# A nanobody against a bacterial nucleotidyltransferase family protein

A tyrosine on a helix marks this site on the target, a bacterial nucleotidyltransferase family protein. The site also includes hydrophobic side chains, acids and lysine. All structures and binding outcomes here are computed predictions, not measurements.

Target: MVENLNKKGLQNTLKYRIITNMNIQTITALEKALKDENILKKYNLEKIGIFGSFARGEKANDIDFYIDLENYNINNLINLKKDLEKITEKEVDIMIKKYANPIVLYRAQKDMKYVTQ

Starting nanobody: QVQLQESGGGLVQAGGSLRLSCAASGRIFSDYYIGWFRQAPGKEREFVATILWSDGSTYYTDSVKGRFTISRDNAKNTVYLQMNSLKPDDTAVYYCAARNMFQGRMRRAEYYQYWGQGTQVTVSS

Structure prediction before any mutation:
Amino acid sequence: MVENLNKKGLQNTLKYRIITNMNIQTITALEKALKDENILKKYNLEKIGIFGSFARGEKANDIDFYIDLENYNINNLINLKKDLEKITEKEVDIMIKKYANPIVLYRAQKDMKYVTQ
Amino acid sequence: QVQLQESGGGLVQAGGSLRLSCAASGRIFSDYYIGWFRQAPGKEREFVATILWSDGSTYYTDSVKGRFTISRDNAKNTVYLQMNSLKPDDTAVYYCAARNMFQGRMRRAEYYQYWGQGTQVTVSS
Repeated sequence: MVENLNKKGLQNTLKYRIITNMNIQTITALEKALKDENILKKYNLEKIGIFGSFARGEKANDIDFYIDLENYNINNLINLKKDLEKITEKEVDIMIKKYANPIVLYRAQKDMKYVTQ
Repeated sequence: QVQLQESGGGLVQAGGSLRLSCAASGRIFSDYYIGWFRQAPGKEREFVATILWSDGSTYYTDSVKGRFTISRDNAKNTVYLQMNSLKPDDTAVYYCAARNMFQGRMRRAEYYQYWGQGTQVTVSS
């Protein structure tokens, strides 16, 4: 029993190392990471949008996120940005509808992809 | 409303160092980026570095990483850009700029609301 638990734990550790060493480059990989970390529940979000070059499948060093909230806690959103940067190992920009340039938002919505709970 | 005033520019030989200062007056909110853009003759303004006021997180353009360091002094409402190992390609007018972090596109000059008047940095060979 102890040996089996140790072997299973070691394999899970190696699996986590492989996953955490992978550079997140696709929406599918990003969605899995966000769900694994319960990001939407942690920040009480129904959905989070991804747009820009990353969402279009292009090689990207940054990721643009969109949140449609009327009421928000600024400190929670700063913490969300930090969590997203840690998870993705990329620079993260968060656009909130209240502060969004309307032309930018209109263009972003054309290629936006959403992650839901 | 935020007003920004740069200082510390000048002429320096390649390999040298300068420290720019950006004194901010008025209300600075914790969700503001304050940072630096530069504009060489005949070119568009380009992002150099920024710092998030709340937690001190820093971001740099690739060409200055390892050479420039952005920092802040909360008591003086001042942001600094320490510029080491300067190259002639760093010659530009350097602008301090500020914005709310949630407008997206942190590296895009057109989304910054507050700008200083600029300070000239000239790096000679």

Numbering is sequential along each chain, with no antibody scheme. Residues belong to the binder unless labelled as the target's. Each variant is compared with the parent sequence, the best design so far, and its replacements carry forward only where stated.

## Y59→N and G104→H

Y59 in CDR2 hydrogen-bonds to target K81 and E85, while G104 in CDR3 grazes target D93, I94 and M95. Are these replacements good or bad for binding?

Prediction: Very bad. No reliable pose emerges, so contacts cannot show which is responsible.

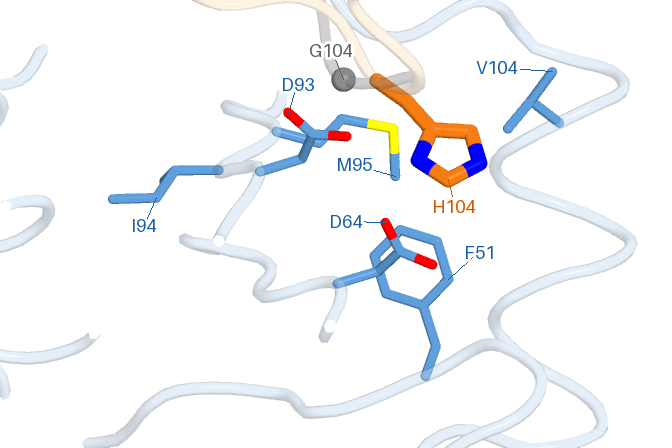
G104→H, with the old residue gray, the new orange, and target residues, including D93, I94 and M95, blue. Only one of the repeated predictions is pictured each time, with dashes for its possible hydrogen bonds; the text goes by what most predictions agree on, which may be fewer bonds.

## F102→Y and G104→E

F102 in CDR3 rests against target L77, I94, I96 and Y99, and G104 skims the target's D93–M95 strand. True or false: this pair would favor binding.

Prediction: False; it strongly disfavors binding. The complex is left uncertain. A hydroxyl among hydrophobic residues or an acid near target D93 could each be costly.

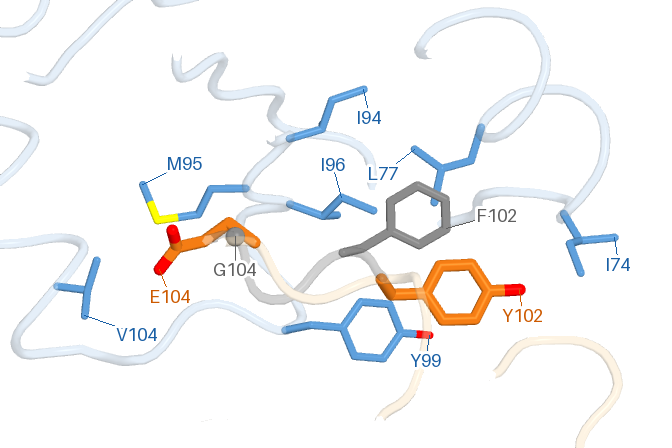
F102→Y and G104→E with target L77, I94, M95, I96 and Y99.

## S54→E and G104→L

S54 in CDR2 just reaches target I78, and G104 lies lightly along the target strand. Does this variant hold the target more firmly?

Prediction: No, less firmly. E54 meets target I74 and I78, and L104 meets target F51, D64, M95 and V104. However, F102 loses its backbone hydrogen bond with target I96, suggesting that added bulk displaces the loop.

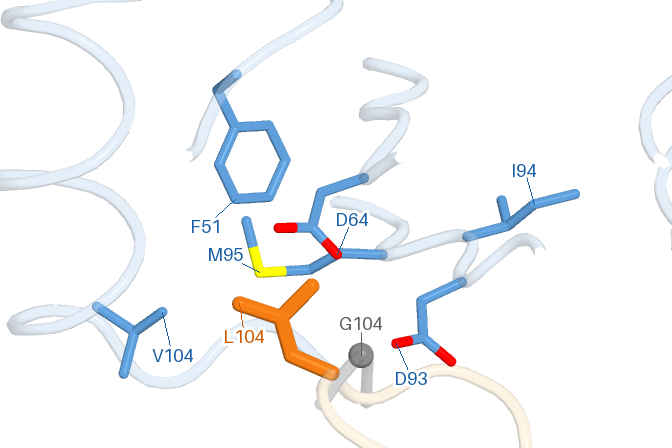
G104→L with target F51, D64, M95 and V104.

## Y59→I and F102→Y

Y59 contacts target K81, E85 and E91, while F102 occupies the hydrophobic patch around target L77. Where does this variant land relative to the parent sequence?

Prediction: Below it. I59 cannot make tyrosine's side-chain hydrogen bonds and only brushes target E91. Y102 loses the packing against target I94. Either loss may contribute.

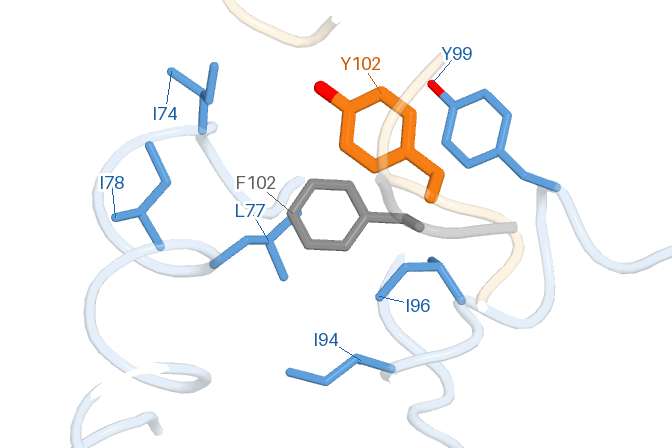
F102→Y with target L77, I94, I96 and Y99.

## Y59→W and R107→E

Y59 leans on target E85 and E91, and R107 in CDR3 forms a salt bridge with that same E91. Do these replacements affect binding?

Prediction: They seem to: binding weakens greatly. No dependable pose is found. Repulsion between E107 and target E91 is plausible, as is crowding by tryptophan.

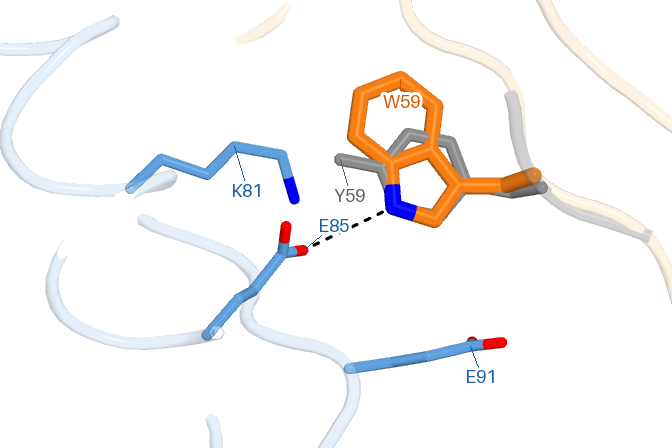
Y59→W with target K81, E85 and E91.

## R107→H

Here only R107, the charged partner of target E91, changes. Does histidine improve or worsen binding?

Prediction: It worsens binding. H107 hydrogen-bonds to target E91, but the salt bridge is gone. Shorter and mostly neutral, histidine probably complements this acid less well.

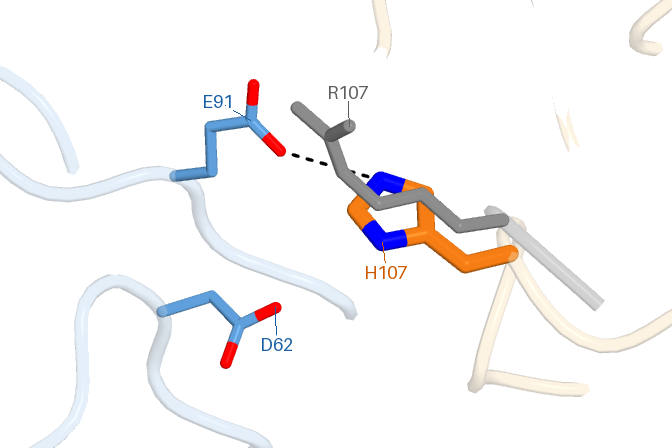
R107→H with target D62 and E91.

## R105→K and M106→R

In CDR3, R105 pairs with target D64. M106 rests on target E91, and its backbone hydrogen-bonds to target D93. Is this pair good or bad for binding?

Prediction: Good. This variant becomes the parent sequence. K105 keeps the salt bridge and packs against target F51. R106 forms salt bridges with target E85, E91 and D93 and hydrogen-bonds to the backbone of target V92. Matching these acids plausibly outweighs repulsion from nearby target K81, though neither replacement is tested alone.

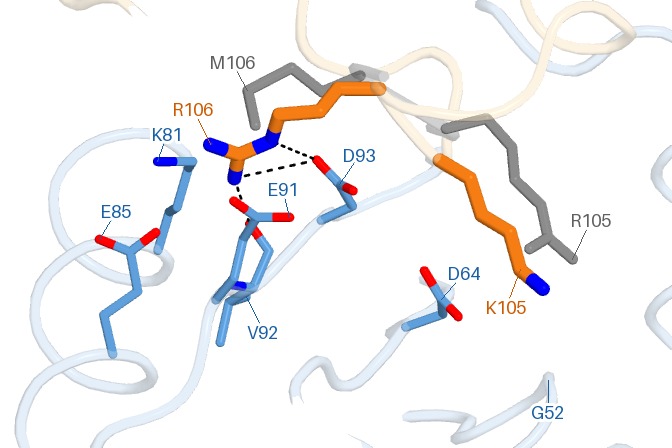
R105→K and M106→R with target D64, K81, E85, E91 and D93.

## Y111→D

Y111 in CDR3 lies against target M95 and V104. True or false: aspartate here would favor binding.

Prediction: False; it disfavors binding by a wide margin. D111 makes no lasting target contact. A short, charged side chain probably cannot cover this hydrophobic surface as the ring does.

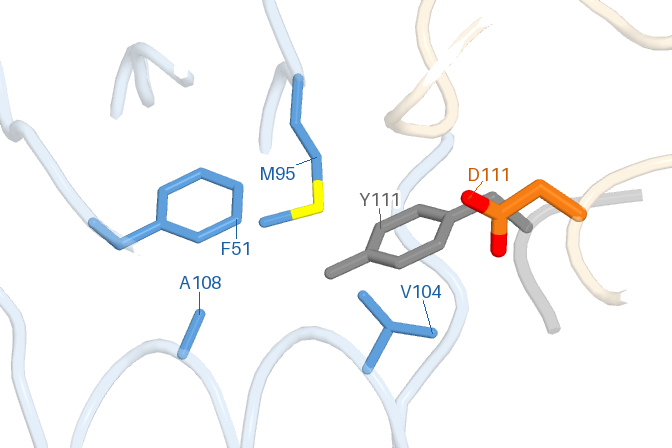
Y111→D with target F51, M95, V104 and A108.

## R99→T and K105→R

R99 in CDR3 has no steady target partner, while K105 contacts target F51 and D64. Is the target bound more firmly with these replacements?

Prediction: Yes, more firmly. Both enter the parent sequence. The restored R105 keeps lysine's partners, and T99 still has none. Elsewhere, F102 and Q103 gain contacts with target Y99, while F102 and G104 lose contacts with target I94. The loop may settle differently, but neither replacement can take sole credit.

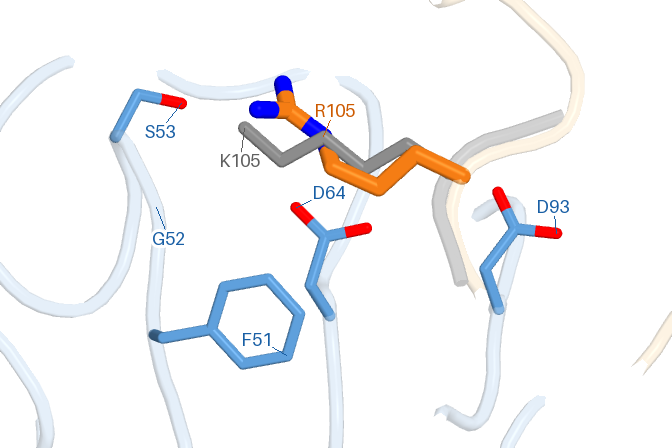
K105→R with target F51, D64 and D93.

## L52→V

L52 in CDR2 makes no persistent contact with the target. Where does the valine variant land relative to the parent sequence?

Prediction: Far below it. V52 also lacks a target partner, so direct contacts do not explain this. F102 and Q103 lose contacts with target Y99, hinting that leucine supports CDR3 indirectly.

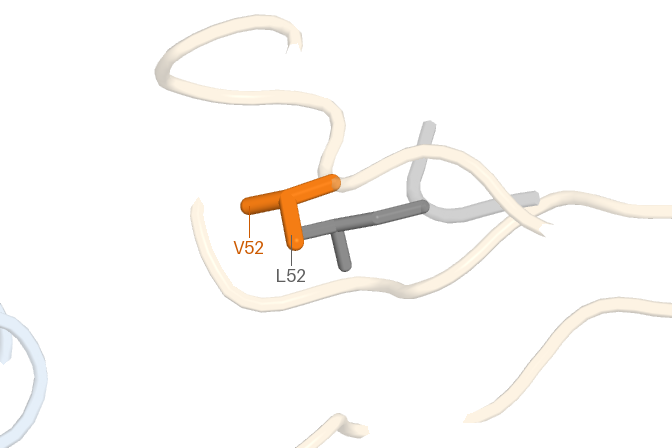
L52→V, with no target residue near enough to draw.

## D31→Y and R105→Y

D31 in CDR1 grazes target I74 and Y99. R105 lies against target F51 and pairs with target D64. Do the tyrosines affect binding?

Prediction: They seem to: binding weakens sharply. Y31 packs against target I74, and Y105 against target F51, D64 and V104. This packing may fail to repay the lost salt bridge, although Y31 could also contribute.

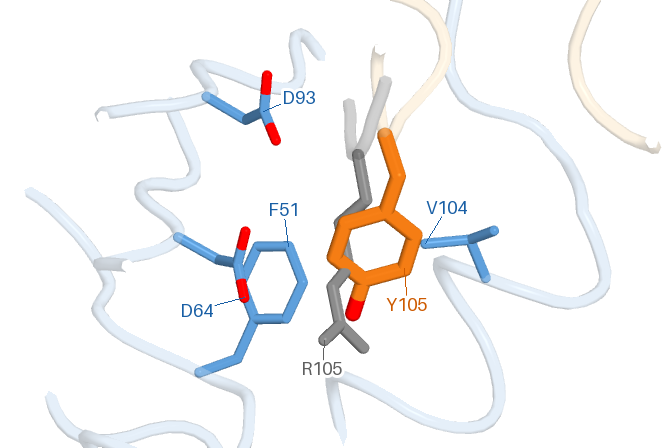
R105→Y with target F51, D64, D93 and V104.

## F102→Y

F102 now touches target L77, I96 and Y99 and shares a backbone hydrogen bond with target I96. Does adding only a hydroxyl improve or worsen binding?

Prediction: It worsens binding greatly. Y102 retains those contacts, but N100 loses its packing with target Y99, and M101 with target K81. Accommodating a polar group in the hydrophobic patch may shift neighbouring residues.

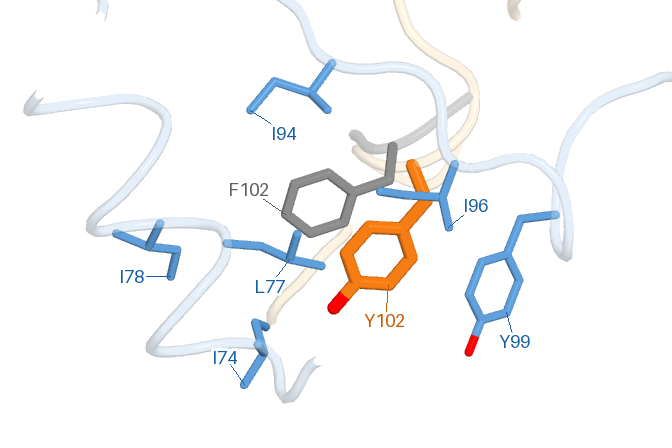
F102→Y with target I74, L77, I78, I96 and Y99.

## F102→Y and R106→N

F102 sits in the hydrophobic patch, and R106 bridges target E85, E91 and D93. Are these replacements good or bad for binding?

Prediction: Very bad. Y102 additionally reaches target Y72, while N106 keeps only the backbone hydrogen bond to target D93. The lost salt bridges probably matter, but F102→Y is already costly alone.

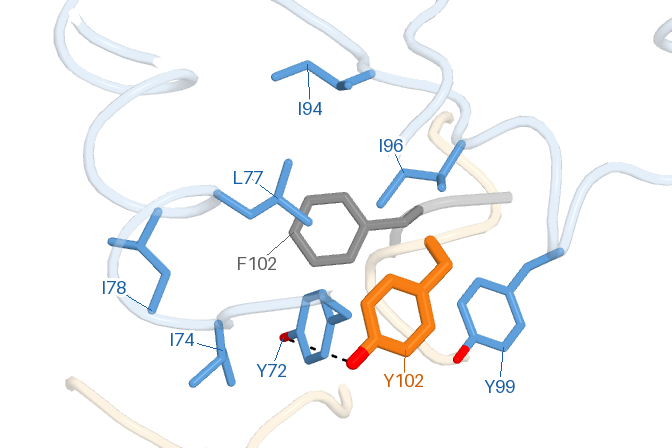
F102→Y with target Y72, L77, I96 and Y99.

## R106→F and Y112→V

R106 engages the target's acidic cluster, whereas Y112 in CDR3 has no stable target contact. True or false: this pair would favor binding.

Prediction: False; it heavily disfavors binding. F106 merely brushes target E91 and D93, and V112 gains no partner. An uncharged ring likely suits these acids poorly, though valine might also disturb the loop.

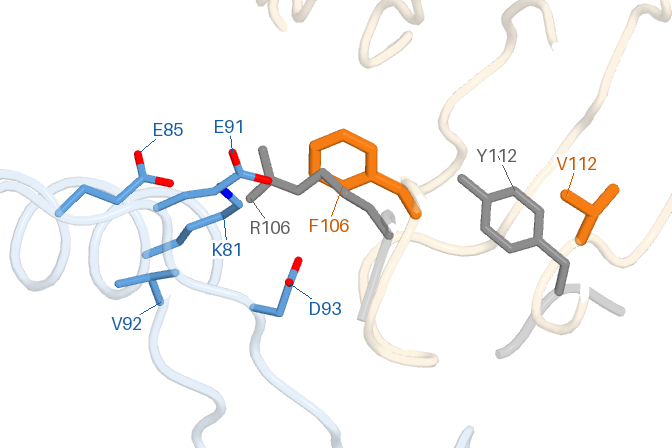
R106→F and Y112→V with target E85, E91 and D93.

## N100→S and G104→T

N100 in CDR3 rests on target Y99, and G104 skims the target strand. Does this variant grip more firmly than the parent sequence?

Prediction: No, far less firmly. S100 and F102 both lose their packing with target Y99, while T104 only grazes target D93 and I94. Serine may be too short, or branched threonine may restrict a backbone shape that glycine allows.

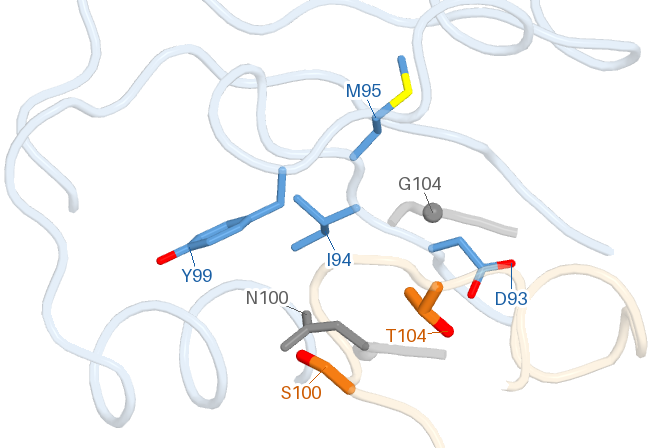
N100→S and G104→T with target D93, I94, M95 and Y99.

## N100→K and G104→L

N100, against target Y99, and G104, beside the target strand, both receive longer side chains. Where does this variant land relative to the parent sequence?

Prediction: Far below it. There is no trustworthy pose to interpret. Every variant replacing G104 fares worse, suggesting a need for smallness or flexibility, but each also carries another replacement.

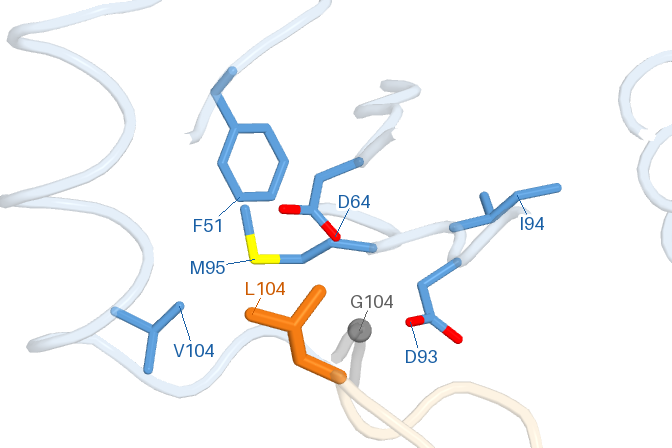
G104→L with target D93, I94, M95 and V104.

## Q103→A

Q103 in CDR3 hydrogen-bonds to the backbone of target Y99. Does alanine here affect binding?

Prediction: It seems to: binding improves. The replacement is kept. A103 trades that bond for packing against target Y99, and F102 regains target I94. The small side chain may let the loop sit more snugly.

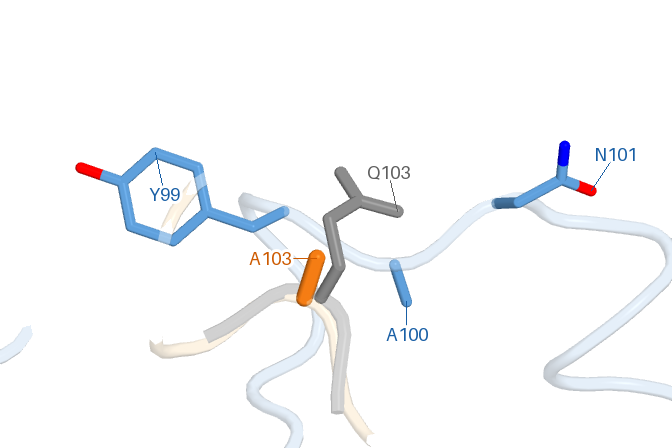
Q103→A with target Y99, A100 and N101.

## The design with R99→T, Q103→A and M106→R

This last variant is the best overall, with a confidently modelled interface and far better predicted binding than the start.

Final nanobody: QVQLQESGGGLVQAGGSLRLSCAASGRIFSDYYIGWFRQAPGKEREFVATILWSDGSTYYTDSVKGRFTISRDNAKNTVYLQMNSLKPDDTAVYYCAATNMFAGRRRRAEYYQYWGQGTQVTVSS

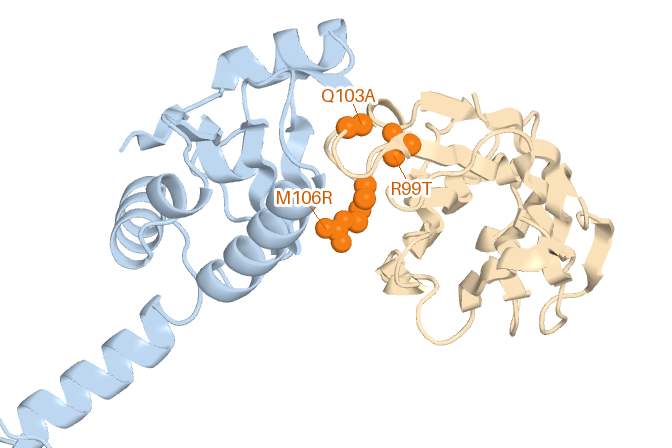
The final complex, with the target pale blue, the binder pale orange, and side chains that differ from the start as orange spheres.

## What this target wants from a binder

The predictions favor an interface carried by CDR3. Its hydrophobic part wants phenylalanine at 102, set among target I74, L77, I78, I94 and I96 and bonded backbone to backbone with that I96. M101 adds packing against target I78, N100 and a small A103 meet target Y99, and aromatic Y111 covers target M95 and V104.

For the acidic part, the predictions favor long, positive side chains: R105 for target D64, R106 for target E85, E91 and D93, and R107 for target E91.

They disfavor a hydroxyl on the ring at 102, aspartate at 111, and loss of positive charge at 105 to 107. They also favor keeping L52 and, less certainly, G104, although neither makes much direct contact with the target.